User: The target is a bacterial DUF4406 domain-containing protein.

Target sequence: MRLYLAGPMTGYPDYNYPAFFAAADALRHAGYTILNPADIGLHPTWTWADYMRVGLDTLTTHAEAVAVLPGWEASRGARLEVRLARRLGLRVHTVFTWHALTPLFIPRRFTWSASAASVARILDSQ

Starting minibinder: MSSEPKYTLVIRIKDDETGEKEFTIKDARSKEEIAEILKEIVDPEDLEEVLRELNPDDPDNDFVKAKREEDGRTVTVWILLMRR

A model of the two together, with the target as the first chain:
């Protein structure tokens, strides 16, 4: 499952990148694929709108759900991303909730091949 | 007017045939300015209905999807309105 990270950057130390990278690492270990806006990096000539256009394109093209970091409610950028995601029918949960929801045997890794059907037969035999 | 913008519009225009898309983000100081921005994007016959369905104070009515013809092709337009 591809999760887009949404959270505050402006006004935080280091644009809150440490929190984004920490959340990405935790959720990747839980088995998610993470679309991390912090991977865009700093572009000195970009406006806020430039960052938002790239992020919204990633969200609407590639994301299957959204994970929010603490403080997202006060962030204009994160609020825009969450609003749009909800209008597109994407689930939105906190990083903590996503981490708690994923059992390690989640068959998302089996949805990409015929071997998923083989695993399903094994699980059904138990 | 020198007041700070009160609204943010997020607009996506997608060419339905090529899949090419572009996001535009605009700040607006008033609902009148929102209407002026949307006149450039929405067909005149639809504008009043689109403005009615974009209510930043109602979280269930802040988003519109529309189709329009542009230069003989169909495009899908998304419009999201949010308070800053």
């Amino acid at each position: 499952m591809r999760l887009y990270l949404a959270g505050p950057m402006t006004g935080y130390p280091d644009y809150n990148y440490p929190a984004f990278f920490a959340a990405a690492d935790a959720l990747r270990h839980a088995g998610y694929t993470i679309l991390n806006p912090a991977d865009i990096g700093l572009h000195p000539t970009w406006t806020w709108a430039d960052y938002m256009r790239v992020g919204l394109d990633t969200l609407t093209t590639h994301a299957e759900a959204v994970a929010v970091l603490p403080g997202w409610e006060a962030s204009r950028g994160a609020r825009l991303e969450v609003r749009l995601a909800r209008r597109l029918g994407l689930r939105v949960h906190t990083v903590f909730t996503w981490h708690a929801l994923t059992p390690l045997f989640i068959p998302r890794r089996f949805t990409w091949s015929a071997s998923a059907a083989s695993v399903a037969r094994i699980l059904d035999s138990q | 007017m020198s007041s700070e913008p009160k609204y943010t519009l997020v607009i996506r225009i997608k060419d339905d045939e090529t899949g090419e898309k572009e996001f535009t983000i605009k700040d607006a100081r008033s609902k009148e300015e929102i209407a002026e921005i949307l006149k450039e994007i929405v067909d005149p016959e639809d504008l009043e209905e689109v403005l009615r369905e974009l209510n930043p104070d109602d979280p269930d009515n802040d988003f519109v999807k529309a189709k329009r013809e542009e230069d003989g092709r169909t495009v899908t337009v998304w419009i999201l309105l949010m308070r800053r």

Advisor: Every structure described here, and every gain, loss or neutral effect, is a computational estimate rather than a measurement.

User: What does Met82Ile do to the binder?

Advisor: Met82, on strand 4, rests against target Arg79, Leu80 and Arg83. The substitution is predicted to be harmful. Isoleucine keeps only the leucine contact, probably lacking the reach for the arginines. The starting design remains the parent, on which each step builds.

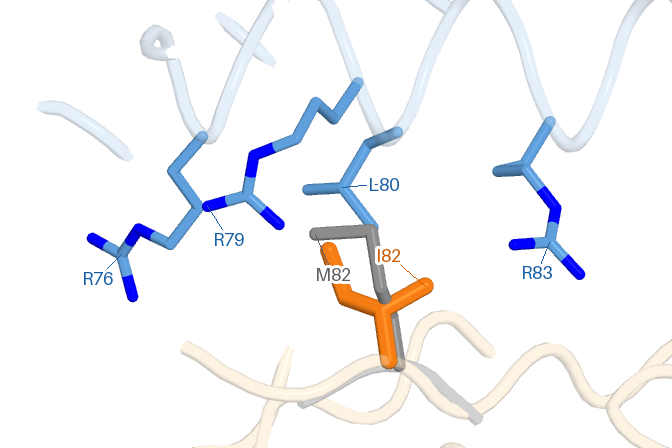
Met82Ile near target Arg79, Leu80 and Arg83, with the old side chain gray, the new orange and target residues blue. Dashes in these pictures mark polar contacts in a single prediction; the text goes by what most predictions agree on, which may be fewer bonds.

User: And Asp27Glu?

Advisor: Asp27, on strand 2, forms a salt bridge with target Arg76. Predicted binding is essentially unchanged. Glutamate keeps the bridge, suggesting either acid fits, though binder Arg83 loses a backbone hydrogen bond to target Arg79. The parent stays.

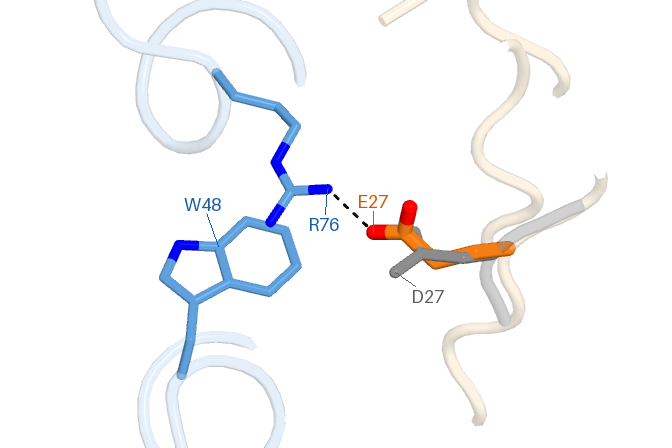
Asp27Glu near target Trp48 and Arg76.

User: What about Phe23Gln, Asp27Glu and Lys65Asp together?

Advisor: Phe23, on strand 2, lies against target Arg53, Leu56, Asp57, Thr60 and Leu84. Asp27 pairs with target Arg76, and Lys65 has no lasting contact. Predicted binding is greatly reduced, with no reliable placement of the binder. Asp27Glu was tolerated alone, so I suspect the lost ring, though Lys65Asp may contribute.

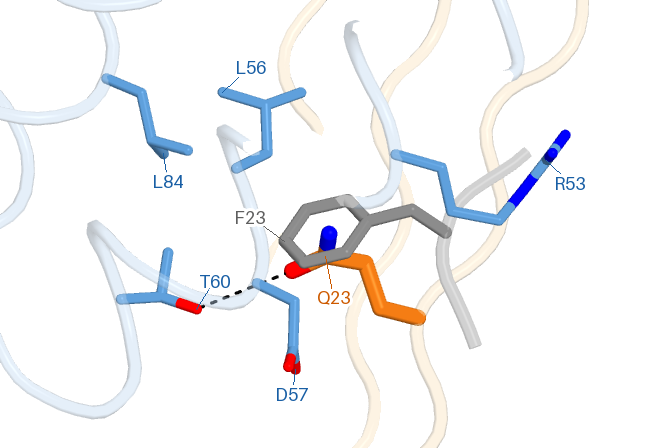
Phe23Gln near target Arg53, Leu56 and Leu84.

User: Phe23Tyr, Ile25Met and Trp78Gln?

Advisor: Beside Phe23's patch, Ile25 touches target Trp48 and Met52, while Trp78 covers target Thr60 and Leu88. The combination is predicted to be very harmful, leaving the binding geometry uncertain. Disturbing several hydrophobic contacts at once may explain it.

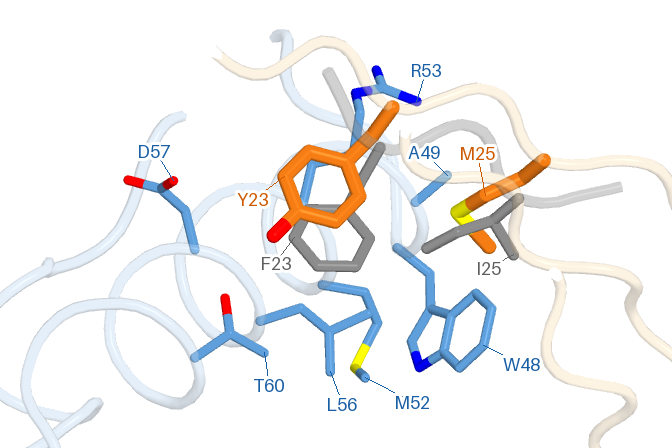
Phe23Tyr and Ile25Met near target Trp48, Met52 and Leu56.

User: How do Phe23Glu, Pro59Glu and Arg84Tyr fare?

Advisor: Phe23 covers the patch around target Leu56, and Pro59's backbone hydrogen-bonds to target Arg87. Binder Arg84 touches target Arg76 and bonds through its backbone to target Arg79. Predicted binding is sharply reduced, and no convincing complex emerges. Putting a charge against leucines is one possible cause.

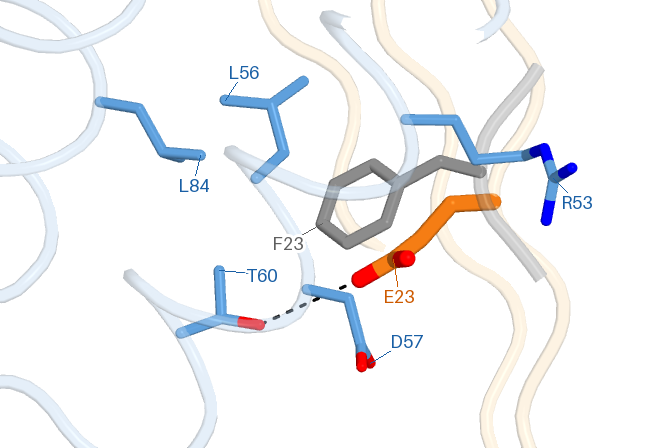
Phe23Glu near target Leu56, Asp57 and Leu84.

User: Pro59Leu alone?

Advisor: This loop proline offers its backbone to target Arg87. The substitution is predicted to be harmless, with no clear gain, so it is not kept. Leucine preserves that hydrogen bond and adds contact with target Arg83, suggesting the proline ring is dispensable.

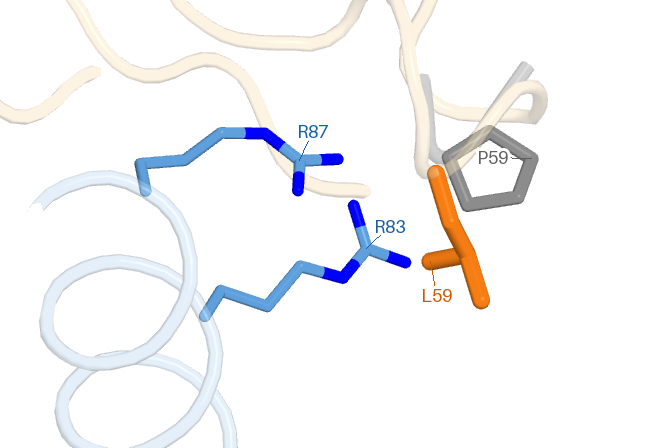
Pro59Leu near target Arg83 and Arg87.

User: Phe23Pro, Phe63Tyr and Trp78Leu?

Advisor: These aromatics cover target Leu56, Leu84 and Leu88 between them, with Phe63 also touching target Arg87. Predicted binding is heavily reduced, and the binder's position is unresolved. Proline could disrupt strand 2, but the effects cannot be separated here.

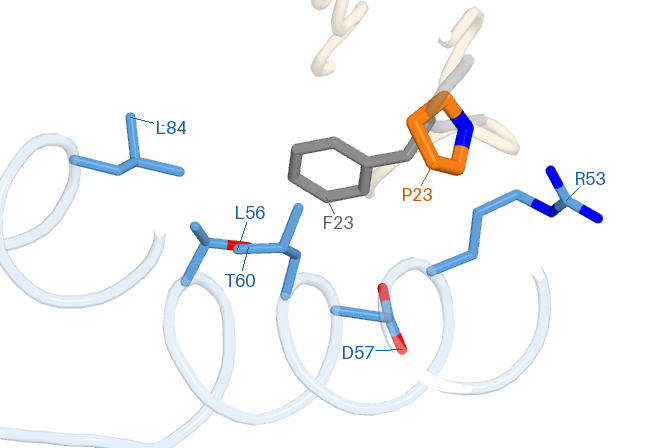
Phe23Pro near target Leu56, Thr60 and Leu84.

User: Asp62Pro, Met82Gln and Arg84Gln?

Advisor: Asp62 forms salt bridges with target Arg83 and Arg87, while binder Met82 and Arg84 meet the stretch around target Arg79. This step is predicted to be very harmful and yields no dependable arrangement. Losing both the acid and methionine's nonpolar surface may be responsible.

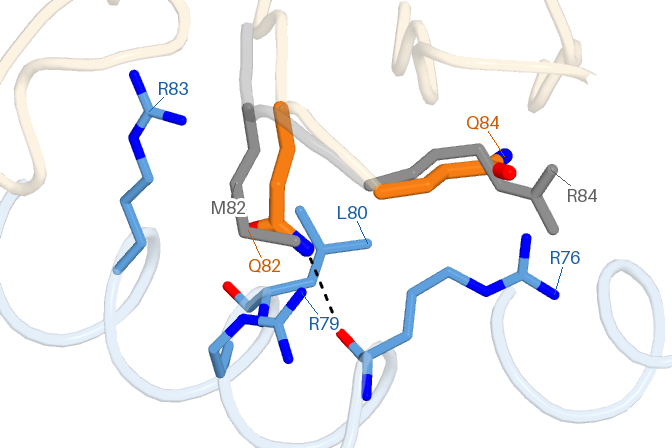
Met82Gln and Arg84Gln near target Arg76, Arg79 and Arg83.

User: What happens with Lys21Arg, Pro59Ile and Leu80Trp?

Advisor: Lys21 bonds to target Asp57 and Thr61, Pro59 to target Arg87, and binder Leu80 sits against target Arg83 and Leu84. Predicted binding is reduced. Arginine keeps lysine's bonds, isoleucine only grazes Arg87, and tryptophan adds target Leu80. New contacts reach target Leu123 and Asp124, but Phe23 loses target Leu84 and Asp62 loses target Arg83. The bulky tryptophan may displace its neighbors.

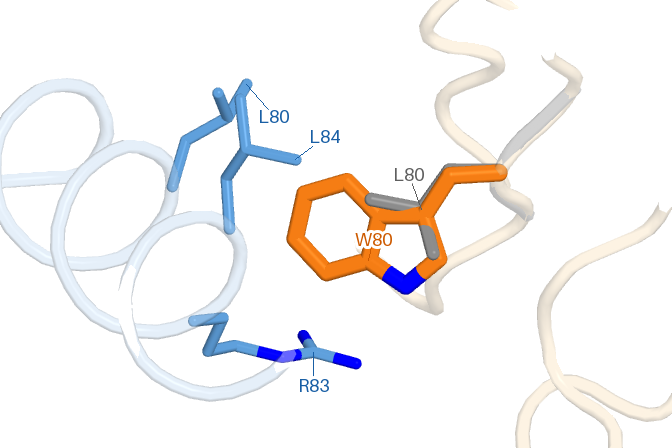
Leu80Trp near target Leu80, Arg83 and Leu84.

User: Phe63Tyr by itself?

Advisor: Phe63, on strand 3, leans on target Leu84 and Arg87. Predicted binding is greatly reduced, with no trustworthy placement. The added hydroxyl may lack room or a hydrogen-bond partner.

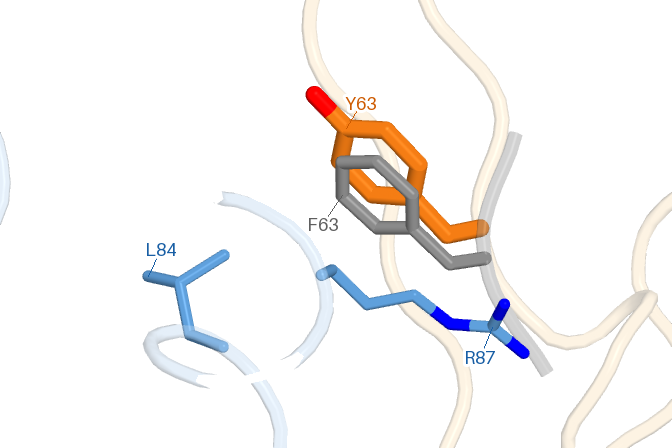
Phe63Tyr near target Leu84 and Arg87.

User: And Phe23His?

Advisor: Phe23 spans target Leu56 and Leu84 and their neighbors. Histidine is predicted to be very harmful, leaving the complex poorly defined. A smaller, polar ring probably covers those leucines badly.

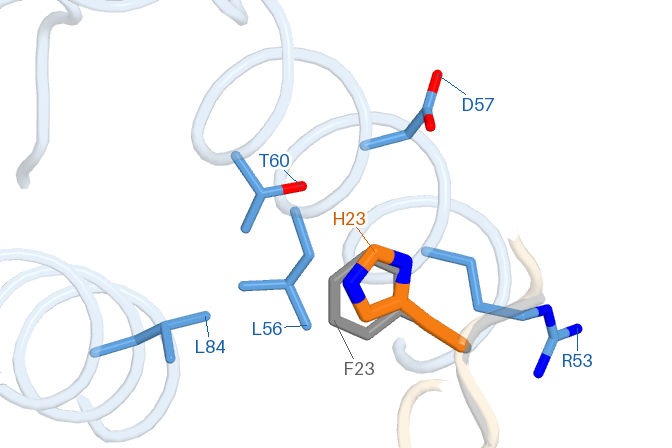
Phe23His near target Leu56, Thr60 and Leu84.

User: Leu80Asn?

Advisor: Binder Leu80, on strand 4, contacts target Arg83 and Leu84. Predicted binding is steeply reduced, and no reliable binding mode appears. Asparagine is similar in size, so its polarity is the likely problem.

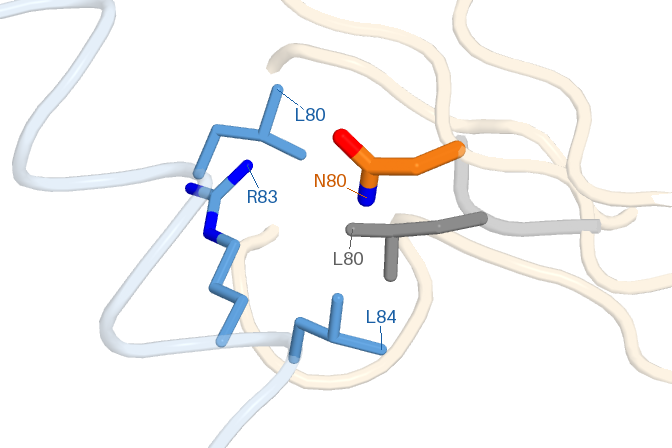
Leu80Asn near target Leu80, Arg83 and Leu84.

User: Arg84Asn?

Advisor: The binder's terminal arginine bonds through its backbone to target Arg79 and presses against the like-charged target Arg76. The substitution is predicted to be helpful, and this design becomes the parent. Asparagine only brushes those arginines, binder Thr8 gains contact with Arg76, and binder Arg83 loses its backbone bond to Arg79. Relief of charge repulsion probably outweighs the losses.

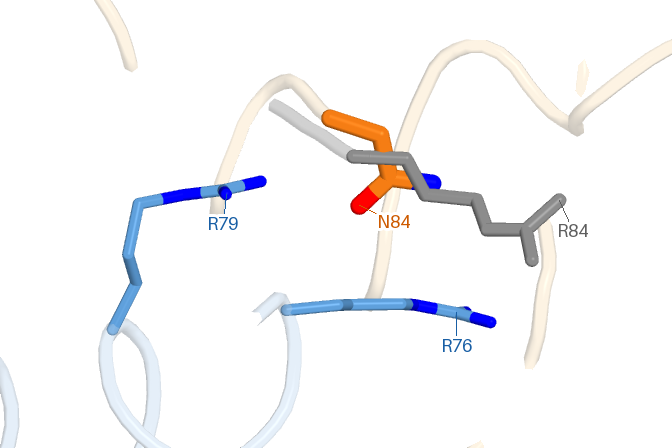
Arg84Asn near target Arg76 and Arg79.

User: On that parent, Arg68Asn, Leu80Phe and Met82Asp?

Advisor: Arg68 has no stable contact, while binder Leu80 and Met82 together cover target Arg79, Leu80, Arg83 and Leu84. Predicted binding is greatly reduced. Phenylalanine adds target Leu80, but aspartate scarcely reaches the arginines. The binder shifts, breaking Pro59's bond to target Arg87 and Asp62's bridge to target Arg83. Opposite charge may be a poor replacement for close packing.

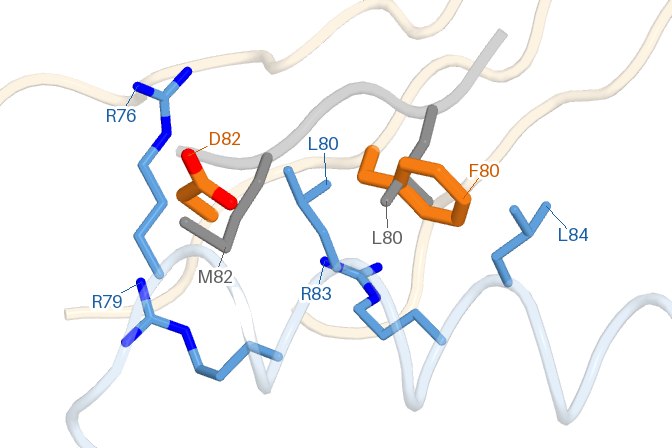
Leu80Phe and Met82Asp near target Arg79, Leu80, Arg83 and Leu84.

User: Pro56Leu, Lys65Val and Glu69Phe?

Advisor: Pro56 just skims target Arg83, and the others make no persistent contact. The set is predicted to be very harmful. None of the replacements holds the target, and contacts rearrange elsewhere, with Lys21 losing target Thr61. The contacts do not readily explain so large a drop.

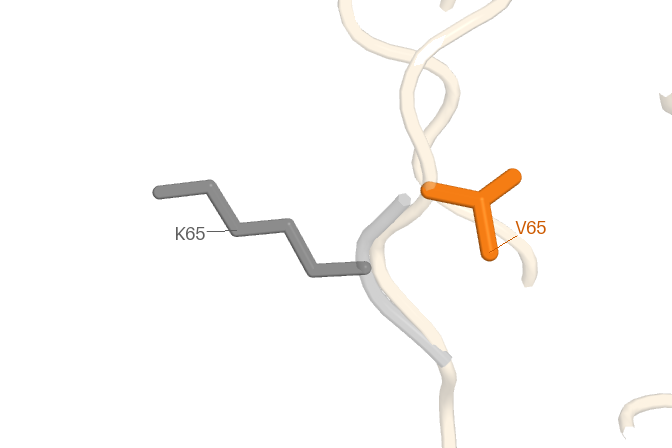
Lys65Val, with no target residue close enough to draw.

User: Ile25Ala?

Advisor: In this parent, Ile25 on strand 2 nestles against target Trp48, Ala49 and Met52. Predicted binding is much reduced. Alanine hardly reaches them and likely leaves a hydrophobic gap, despite a new backbone hydrogen bond between Phe23 and target Arg53.

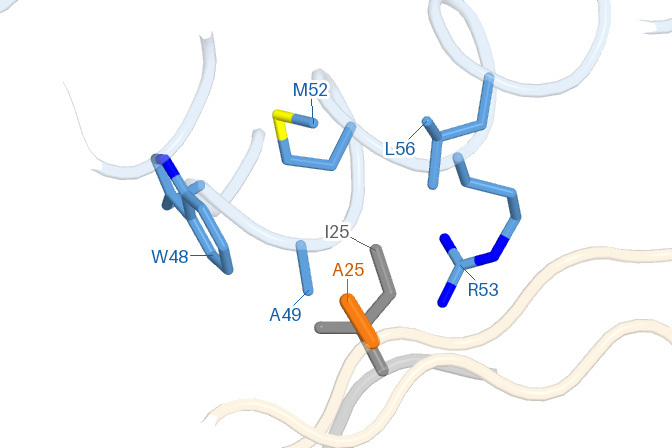
Ile25Ala near target Trp48, Ala49 and Met52.

User: Phe23Met, Asp60Asn and Trp78Gln?

Advisor: Phe23 covers its broad patch, Asp60 grazes target Arg87, and Trp78 lies over target Thr60 and Leu88. Together, the substitutions are predicted to be very harmful. Methionine retains only target Leu56, glutamine makes faint contact with Leu88, and Ile25 loses target Trp48. Thinner hydrophobic coverage is the likely cause.

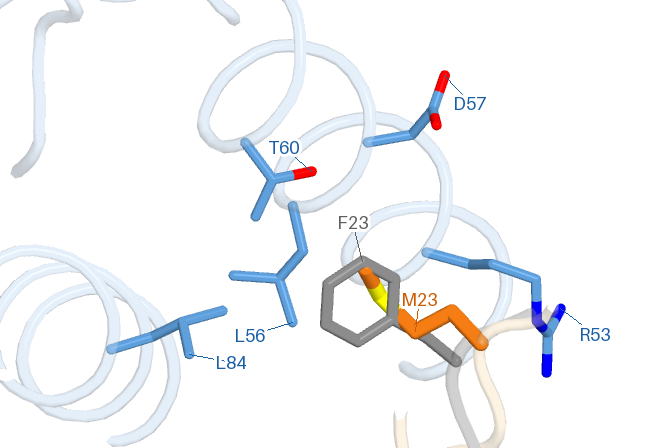
Phe23Met near target Leu56, Thr60 and Leu84.

User: Pro59Arg, Asp60Glu and Glu69Arg?

Advisor: Pro59 bonds to target Arg87, Asp60 brushes it, and Glu69 has no regular partner. Predicted binding is reduced. The backbone bond survives, but binder Arg59 sits near target Arg86, and Trp78 loses target Thr60. Added positive charge may be unwelcome on this arginine-rich face.

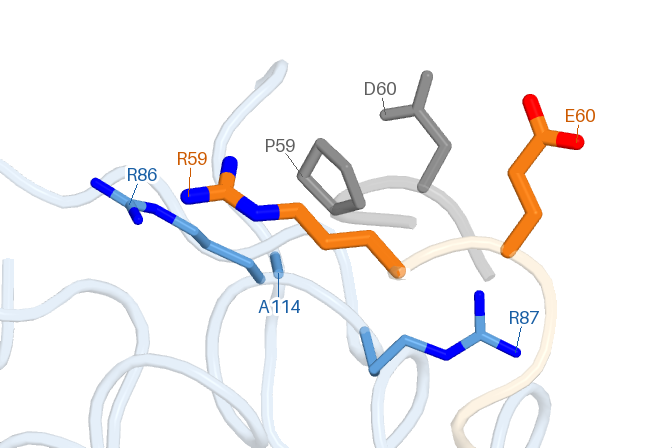
Pro59Arg and Asp60Glu near target Arg86 and Arg87.

User: Arg52Asp, Ala66Leu and Met82Tyr?

Advisor: Arg52, in helix 2, and Ala66, on strand 3, have no sustained target contact. Met82 touches target Arg79, Leu80 and Arg83. Predicted binding is improved, and all three carry forward. Tyrosine keeps methionine's contacts and adds a hydrogen bond to Arg79, though Thr8 packs less against target Arg76. The other replacements stay off the interface. Tyrosine is a plausible contributor, but lower positive charge or a steadier fold could also matter.

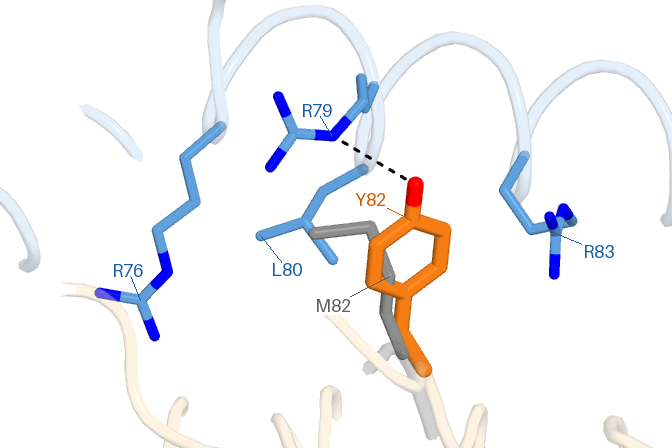
Met82Tyr near target Arg79, Leu80 and Arg83.

User: Which design is best overall?

Advisor: The one carrying Arg52Asp, Ala66Leu, Met82Tyr and Arg84Asn. Its predicted binding is greatly improved over the start, and its modelled interface is confident.

Final sequence: MSSEPKYTLVIRIKDDETGEKEFTIKDARSKEEIAEILKEIVDPEDLEEVLDELNPDDPDNDFVKLKREEDGRTVTVWILLYRN

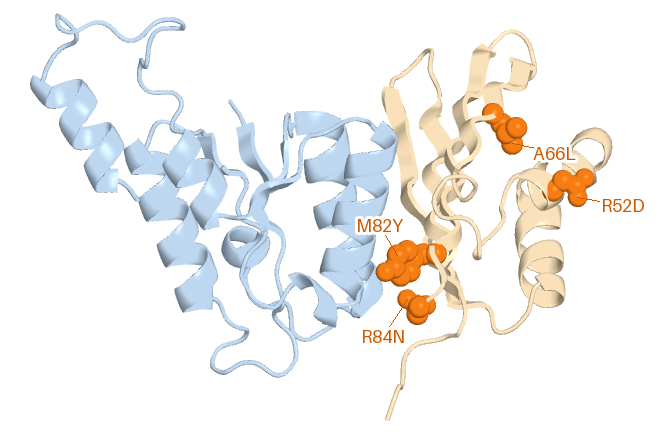
The final complex, with the target pale blue, the binder pale orange and substituted side chains as orange spheres.

User: What does this target want from a binder?

Advisor: The predictions favor strands that lay hydrophobic side chains across its helices. In the binder, that means Phe23 over target Leu56 and Leu84, Ile25 against target Trp48 and Met52, Phe63 and Leu80 around target Leu84, and probably Trp78 at target Leu88. Position 82 appears to need a long or aromatic side chain reaching target Arg79 and Arg83.

Around these, the best model retains complementary charges: an acid at binder position 27 for target Arg76, Asp62 for target Arg83 and Arg87, and Lys21 for target Asp57. Neutral asparagine is favored over arginine at binder position 84.

The predictions argue against shrinking the hydrophobic contacts, making them polar even by a hydroxyl at position 63, or placing positive charge beside the target's arginines. Extra bulk at binder position 80 also looks unfavorable, though it appears only in combinations.